The binder covered a largely helical surface of a PRD domain-containing protein from Clostridioides. Methionine, leucine and threonine side chains made up much of this patch, interspersed with arginines and histidines.

Target sequence: MDTRIMMLYHTGMIDKSTKDYLIYVINQLEAKGFDKESDNMARMITHFAMAISRQQQGKVIDEMDSFLFEDIKNNENYEQAKNLWDEMNLKLSIEFNENEVRFMVLHLSTLIGDK

Starting nanobody (VHH) sequence: AVQLQASGGGFVQPGGSLRLSCAASGFLPGVLISGWFRQAPGKEREFVSAIFWATGSAYYADSVKGRFTISRDNSKNTVYLQMNSLRAEDTATYYCARLALVYDRRYKTPYLKLVWGQGTQVTVSS

Structure prediction before any mutation:
Amino acid sequence: MDTRIMMLYHTGMIDKSTKDYLIYVINQLEAKGFDKESDNMARMITHFAMAISRQQQGKVIDEMDSFLFEDIKNNENYEQAKNLWDEMNLKLSIEFNENEVRFMVLHLSTLIGDK
Amino acid sequence: AVQLQASGGGFVQPGGSLRLSCAASGFLPGVLISGWFRQAPGKEREFVSAIFWATGSAYYADSVKGRFTISRDNSKNTVYLQMNSLRAEDTATYYCARLALVYDRRYKTPYLKLVWGQGTQVTVSS
């Protein structure tokens, strides 16, 4: 269930287009066998919502720690996570900067590790 | 272990009132938003109301605006939903939820954690 997304939408933290897109993403991931109720799904979706909002507002976050980025690139799920991001990004109406993409790949690699 | 306890449901005639309470047992730091959802048999769970803990700013589904009032009491760690002018369509199990901002030490990023309470039944007889 997308209760977190509905709370964010109804409190004005994300707009309708973001809500609809994130529900679409959850449904696509569930169809691929991911557990939509898992903690890692929750972490990924809430980060994604906040990141979309930042991009819409022109806000940035601190660059990913270089040691963390090296750990991500060495993760066995890194390539699958990059491919999954590319697929999700096809329907995303806003452009993510490289730093935000790195954090998305981190969350996706963690989610893939659940399987 | 139950972290949130919703209470105050019951049977009421149309036009009546009920007050729901949601108390937390234990500490959940970083609470950002508390809210109420409801689910009628055979229907999806739907948003009812939410409140920001820091500011007290309140939000409502269109179907309950003007009839329901959400509030919180920080000293009791409790959220309330005052439901007035109740209608048959308000019949549902009401669930409270809290959305907390939690720091993930592994990834050095914040995320939002959702905690649910047990539901309380509200029945409005037609």

All structures and binding effects described here were computed, not measured. Numbering is sequential along each chain and follows no antibody scheme.

In the starting model, the binder's CDR1, CDR2 and framework lay against the target's N-terminal stretch, from T3 to M13. CDR3 shared that stretch and extended to target R43, T46, M50, F103, L106 and T110. Each mutant was made from, and compared with, the best design so far, called the incumbent.

## Mutant 1: Y107F

Bearing Y107F in CDR3, the binder was predicted to bind the target more strongly. The tyrosine had rested on target L106 and T110 and hydrogen-bonded to T110. Phenylalanine gave up that bond but kept both neighbours and added target H107, suggesting that the ring could serve without its hydroxyl. Elsewhere, binder F37, L99 and L112 gained contact with target M6, L8 and M50, respectively. Y107F was carried forward.

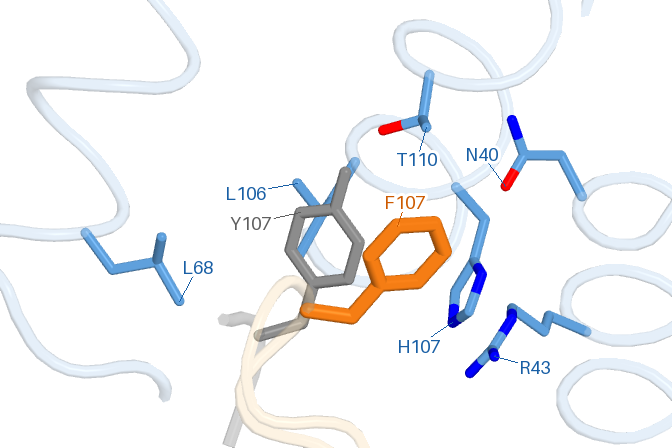
Y107F beside target L106, H107 and T110, with the old side chain in gray, the new one in orange and target residues in blue. The close-ups each come from a single predicted structure, whose polar contacts are dashed; the description keeps to bonds found in a majority of the models.

## Mutant 2: F52R, Y111W

Given F52R in CDR2 and Y111W in CDR3, the binder was expected to bind about as well as before. R52 stayed against target T11 and hydrogen-bonded to its backbone, but lost the phenylalanine's contact with M13. W111 still lay along target R43, trading the tyrosine's hydrogen bond for contact with T46. Binder I33 and L112 gained contacts, while F37 left target M6. These exchanges may have offset one another, and the incumbent stayed.

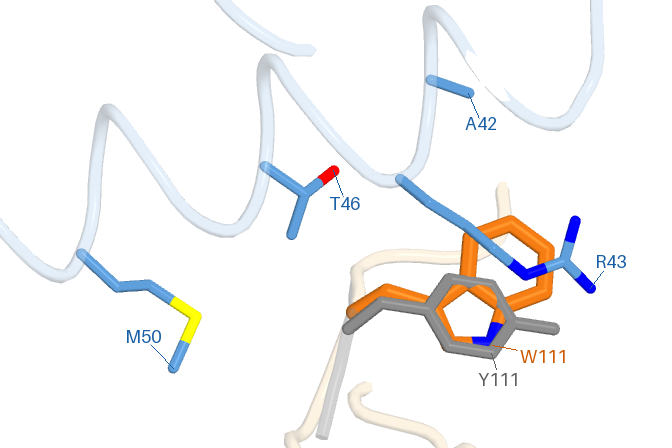
Y111W with target A42, R43, T46 and M50.

## Mutant 3: G30N, F52R, W53E

The predicted outcome of G30N in CDR1, with F52R and W53E in CDR2, was a gain in binding. R52 again hydrogen-bonded to the backbone of target T11, and binder I33 reached target L8, while binder positions 32 and 52 left M13. Positions 30 and 53 had no lasting target contact before or after, so the contacts did not reveal which change mattered. All three were carried forward.

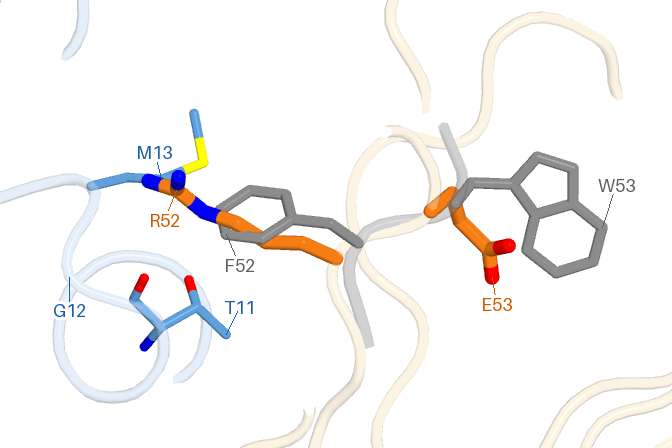
F52R and W53E with target T11, G12 and M13.

## Mutant 4: G35I

With G35I in CDR1, the binder was predicted to bind far less strongly. Glycine had only grazed target M7. Isoleucine pressed against it, as did binder L114, but binder I33 and A97 lost M7 and F37 lost M6. The absence of a side chain at position 35 probably left room for the methionine to settle among its binder neighbours. G35 was retained.

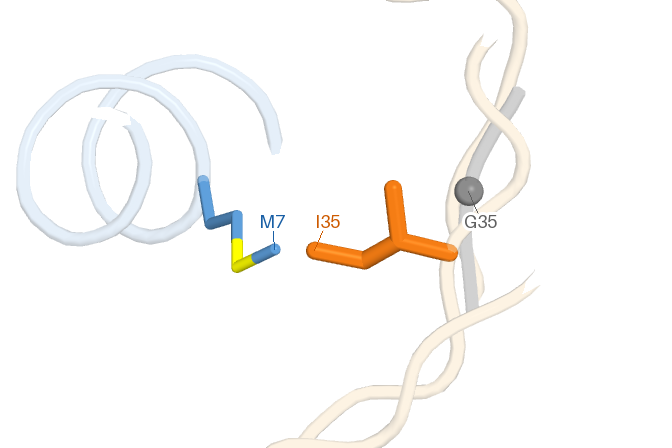
G35I beside target M7.

## Mutant 5: R106K

Given R106K in CDR3, the binder was expected to bind essentially no differently. Arginine had hydrogen-bonded to target N40 while sitting near the like charge of target R43, whereas lysine made no persistent contact. Losing an attraction and a repulsion together may have evened out. The incumbent was kept.

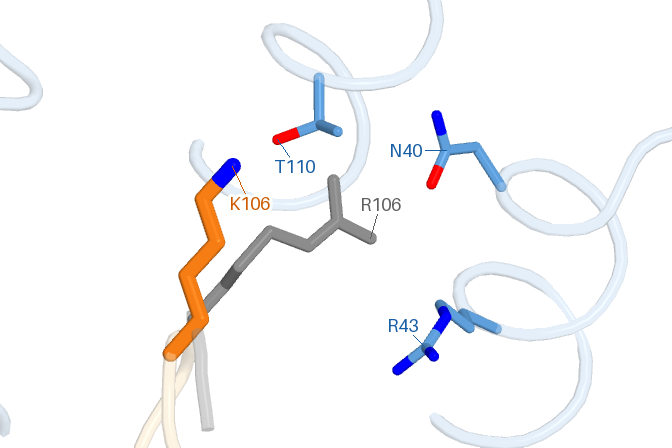
R106K with target N40, R43 and T110.

## Mutant 6: R106G, L112V

The computed outcome of R106G and L112V, both in CDR3, was a loss of binding. L112 had nestled among target L8, T46 and M50, with a backbone hydrogen bond to T46. The shorter valine touched only T46 and lacked that bond. G106 lost the arginine's contacts, but lysine had done so without apparent cost. Valine was therefore the likelier cause, although glycine could also have loosened the loop. Neither change was kept.

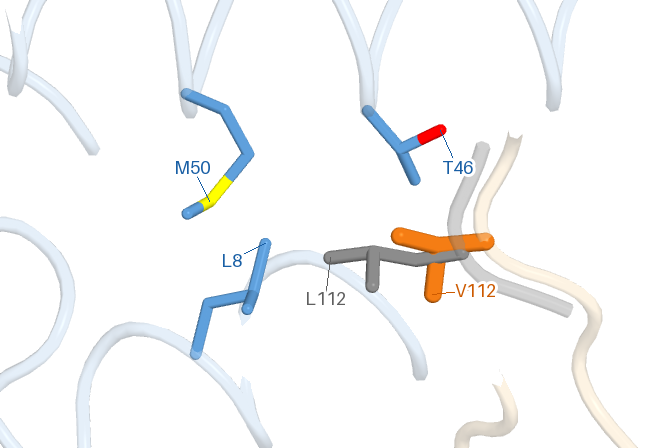
L112V with target L8, T46 and M50.

## Mutant 7: I33V, A97M, L99I

Bearing I33V in CDR1 and A97M and L99I in CDR3, the binder was predicted to bind less strongly. All three positions still met target M7, but V33 lost L8 and M13, I99 lost R4 and L8, and the longer M97 found no new partner. Binder L114 also left target T3. Since every replacement was hydrophobic, length and branching seemed to matter here. The incumbent stood.

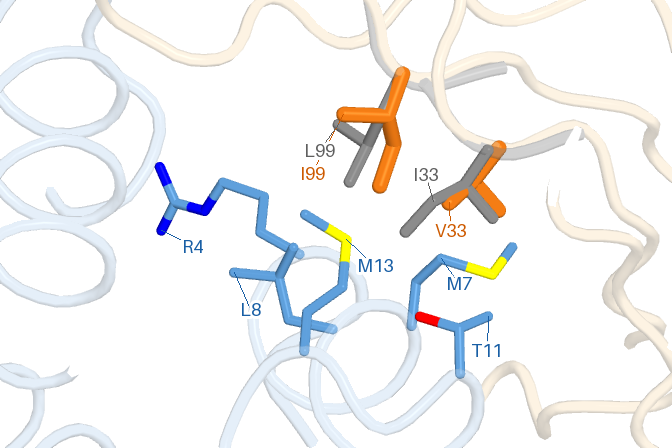
I33V and L99I with target R4, M7, L8, T11 and M13.

## Mutant 8: Y103L, F107Y

With Y103L and the reversion F107Y in CDR3, the binder was expected to bind much as the incumbent did. Position 103 made no stable contact either way. The restored tyrosine kept target L106 but exchanged H107 and T110 for L68. Binder L101 gained target M50, and P110 formed a backbone hydrogen bond to target H47. Phenylalanine's earlier advantage may thus have depended on its surroundings. Neither change was adopted.

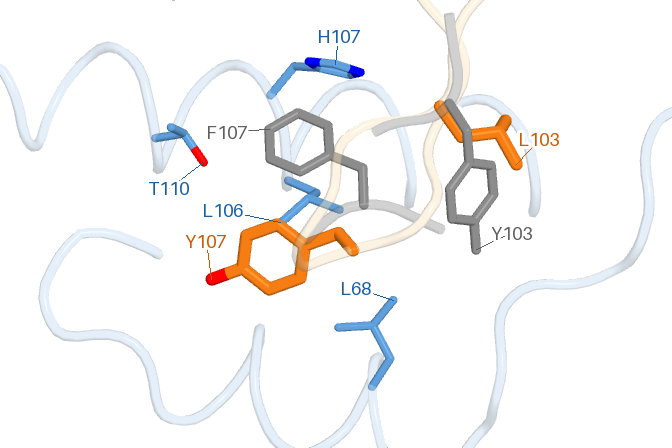
F107Y and Y103L with target L68, L106, H107 and T110.

## Mutant 9: Y59A, D104T, L112I

The modelled outcome of Y59A in CDR2, with D104T and L112I in CDR3, was weaker binding. A59 kept target H10 but no longer reached T11, and binder R52 lost its hydrogen bond there. Neutral T104 could not replace the aspartate's salt bridge to target R43. I112 preserved the leucine's contacts and binder F47 gained target M6, so the loss more plausibly arose at position 59, 104 or both. The mutant was dropped.

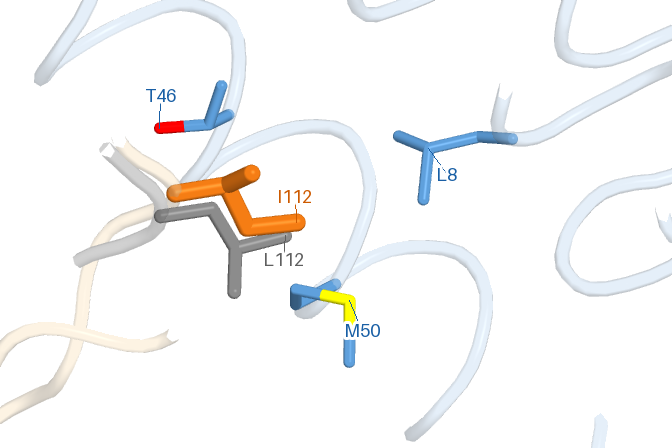
L112I with target L8, T46 and M50.

## Mutant 10: G35K, F107I, L114Y

Carrying G35K in CDR1 and F107I and L114Y in CDR3, the binder was predicted to bind far less strongly. It could not be placed reliably on the target, so its new contacts were unknown. Previously, F107 had covered target L106, H107 and T110, and L114 had covered T3 and R4. Lysine crowding target M7 would fit the G35I result, but any of the changes could have contributed. None was kept.

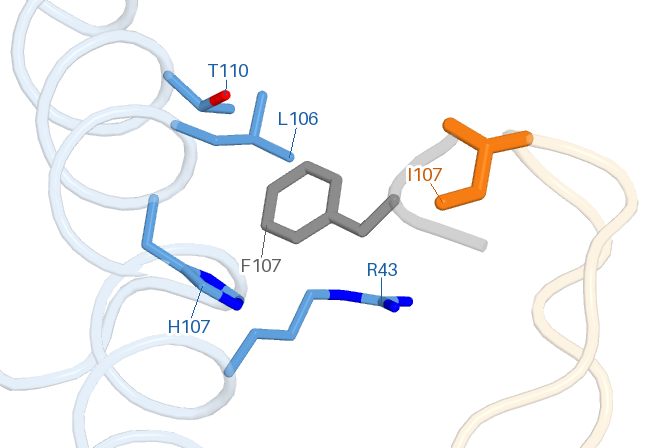
F107I, laid onto the earlier design's pose, with target R43, L106, H107 and T110.

## Mutant 11: A97V, L99F, L114Y

Given A97V, L99F and L114Y in CDR3, the binder was expected to bind much worse. F99 retained target R4, M7 and L8, but V97 only brushed M7 and Y114 lost T3. Binder I33 and L112 both lost target L8, although binder A50 picked up M7. Enlarging these side chains together probably disturbed the close fit around the target's first helix. The incumbent remained.

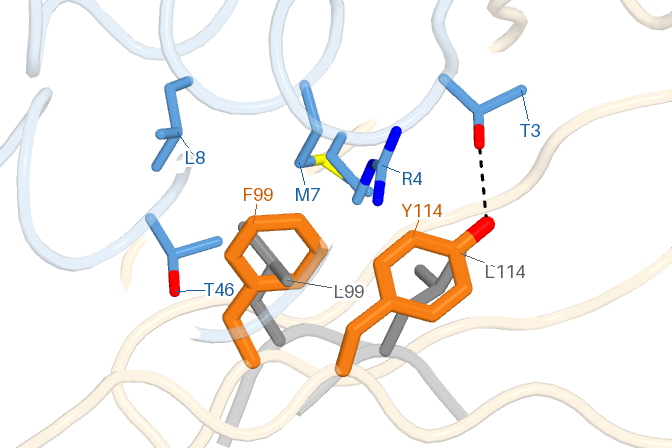
L99F and L114Y with target T3, R4, M7, L8 and T46.

## Mutant 12: Y59L, R98V, L112T

The predicted outcome of Y59L in CDR2, with R98V and L112T in CDR3, was a large loss of binding. In the incumbent, Y59 lay on target H10 and T11, R98 skimmed M7, and L112 sat among L8, T46 and M50. A small, polar threonine would plausibly suit that last site poorly, but the mutant gave no dependable bound structure to confirm this. The changes were discarded.

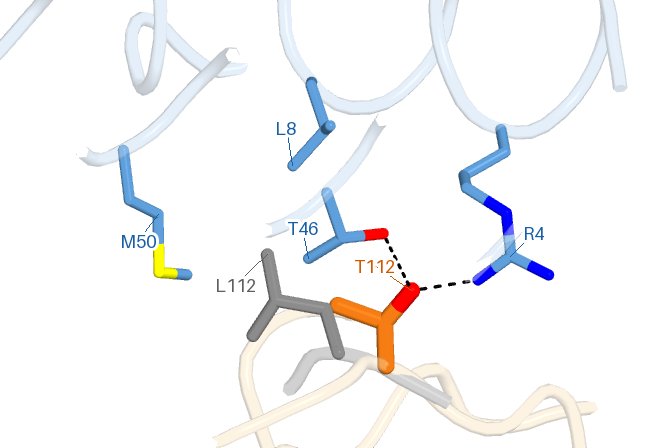
L112T with target R4, L8, T46 and M50.

## Mutant 13: G35L

Bearing G35L alone in CDR1, the binder was predicted to bind far more weakly. No trustworthy placement on the target emerged. As with isoleucine and lysine, the simplest inference was that a large side chain took up space needed by target M7. Glycine stayed.

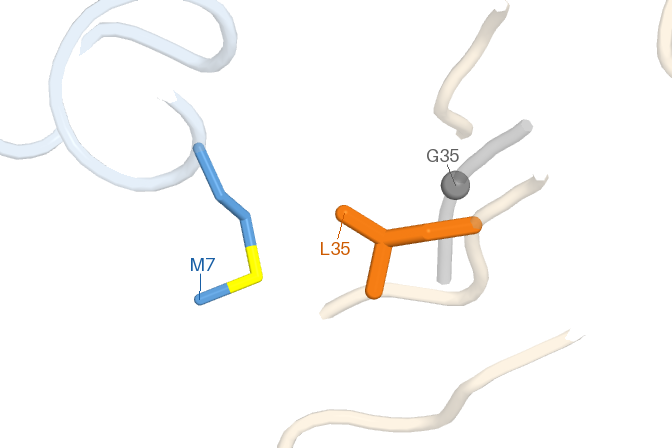
G35L with target M7.

## Mutant 14: K108G, Y111W

Given K108G and Y111W in CDR3, the binder was expected to bind much better. K108 had made only glancing contact with target D65, and glycine had no regular partner. W111 gave up the hydrogen bond to target R43 and spread its larger ring over A42 and R43. Binder L101 gained target M50, T109 hydrogen-bonded to H107 as F107 left it, and P110 formed a backbone hydrogen bond to H47.

Glycine's flexibility may have helped the loop settle around the tryptophan. However, Y111W had brought no gain in mutant 2 and K108G was never tried alone, so neither could take sole credit. Both were carried forward.

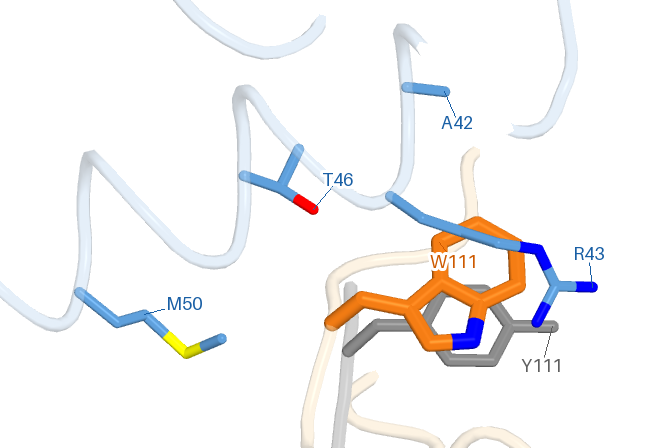
Y111W beside target A42, R43, T46 and M50.

## Mutant 15: R106Y, T109I, L114E

The computed outcome of R106Y, T109I and L114E in CDR3 was a large loss of binding. Y106 lost the hydrogen bond to target N40 and only grazed L68 and L106. I109, lacking a hydroxyl, lost the bond to target H107 and shifted from F103 to I61. Binder A97, L101 and P110 lost, respectively, contact with target M7, contact with M50 and the backbone bond to H47. E114 gained a salt bridge to target R4 and a hydrogen bond to T3, which apparently did not compensate. The incumbent was retained.

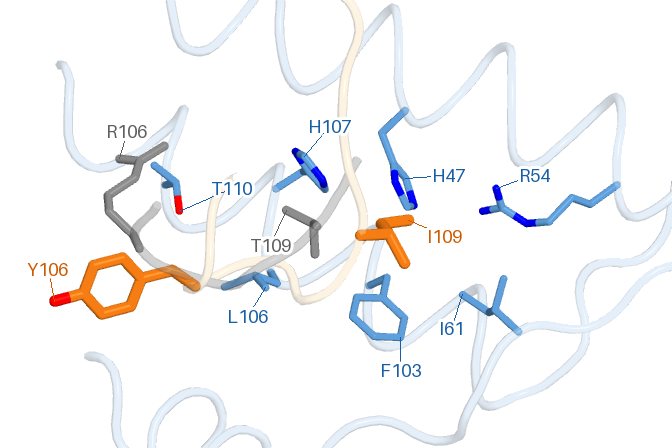
T109I and R106Y with target H47, I61, F103, L106 and H107.

## The final design

The best design was mutant 14, which carried G30N, F52R, W53E, Y107F, K108G and Y111W. Its interface was modelled with confidence, and it was predicted to bind far better than the starting nanobody.

Final sequence: AVQLQASGGGFVQPGGSLRLSCAASGFLPNVLISGWFRQAPGKEREFVSAIREATGSAYYADSVKGRFTISRDNSKNTVYLQMNSLRAEDTATYYCARLALVYDRRFGTPWLKLVWGQGTQVTVSS

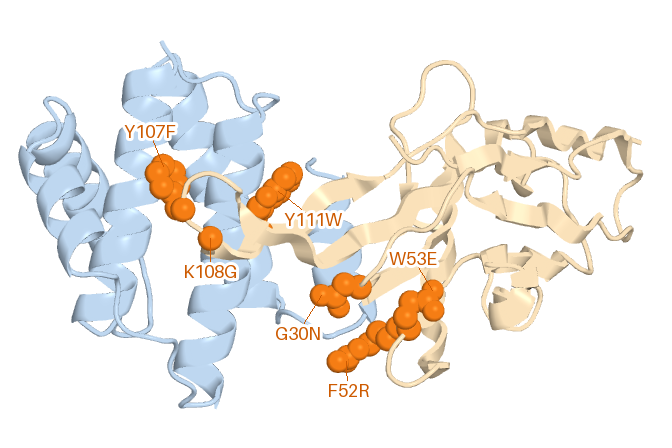
The final complex, with the target in pale blue, the binder in pale orange and side chains that differ from the start as orange spheres.

## What the predictions favored

Around target M7 and L8, the predictions favored closely fitted aliphatic side chains at binder I33, A97 and L99, with glycine at position 35 leaving room. L112 spanned target L8, T46 and M50, and L114 covered T3 and R4. The binder's aromatic F37, F47, Y59 and W116 lined the same N-terminal helix, with R52 hydrogen-bonding to the backbone of target T11.

Across the rest of the site, the favored CDR3 set acidic D104 and aromatic W111 against target R43, and an aromatic ring at position 107 against target L106. It combined a flexible G108 with hydrogen bonds from T109 and the P110 backbone to target H107 and H47.

The clearest thing to avoid was bulk at binder position 35. Combined changes also argued against shortening L112, reshaping the aliphatic cluster, or giving up the Y59 ring, D104 charge or T109 hydroxyl, although none of those predicted costs was isolated.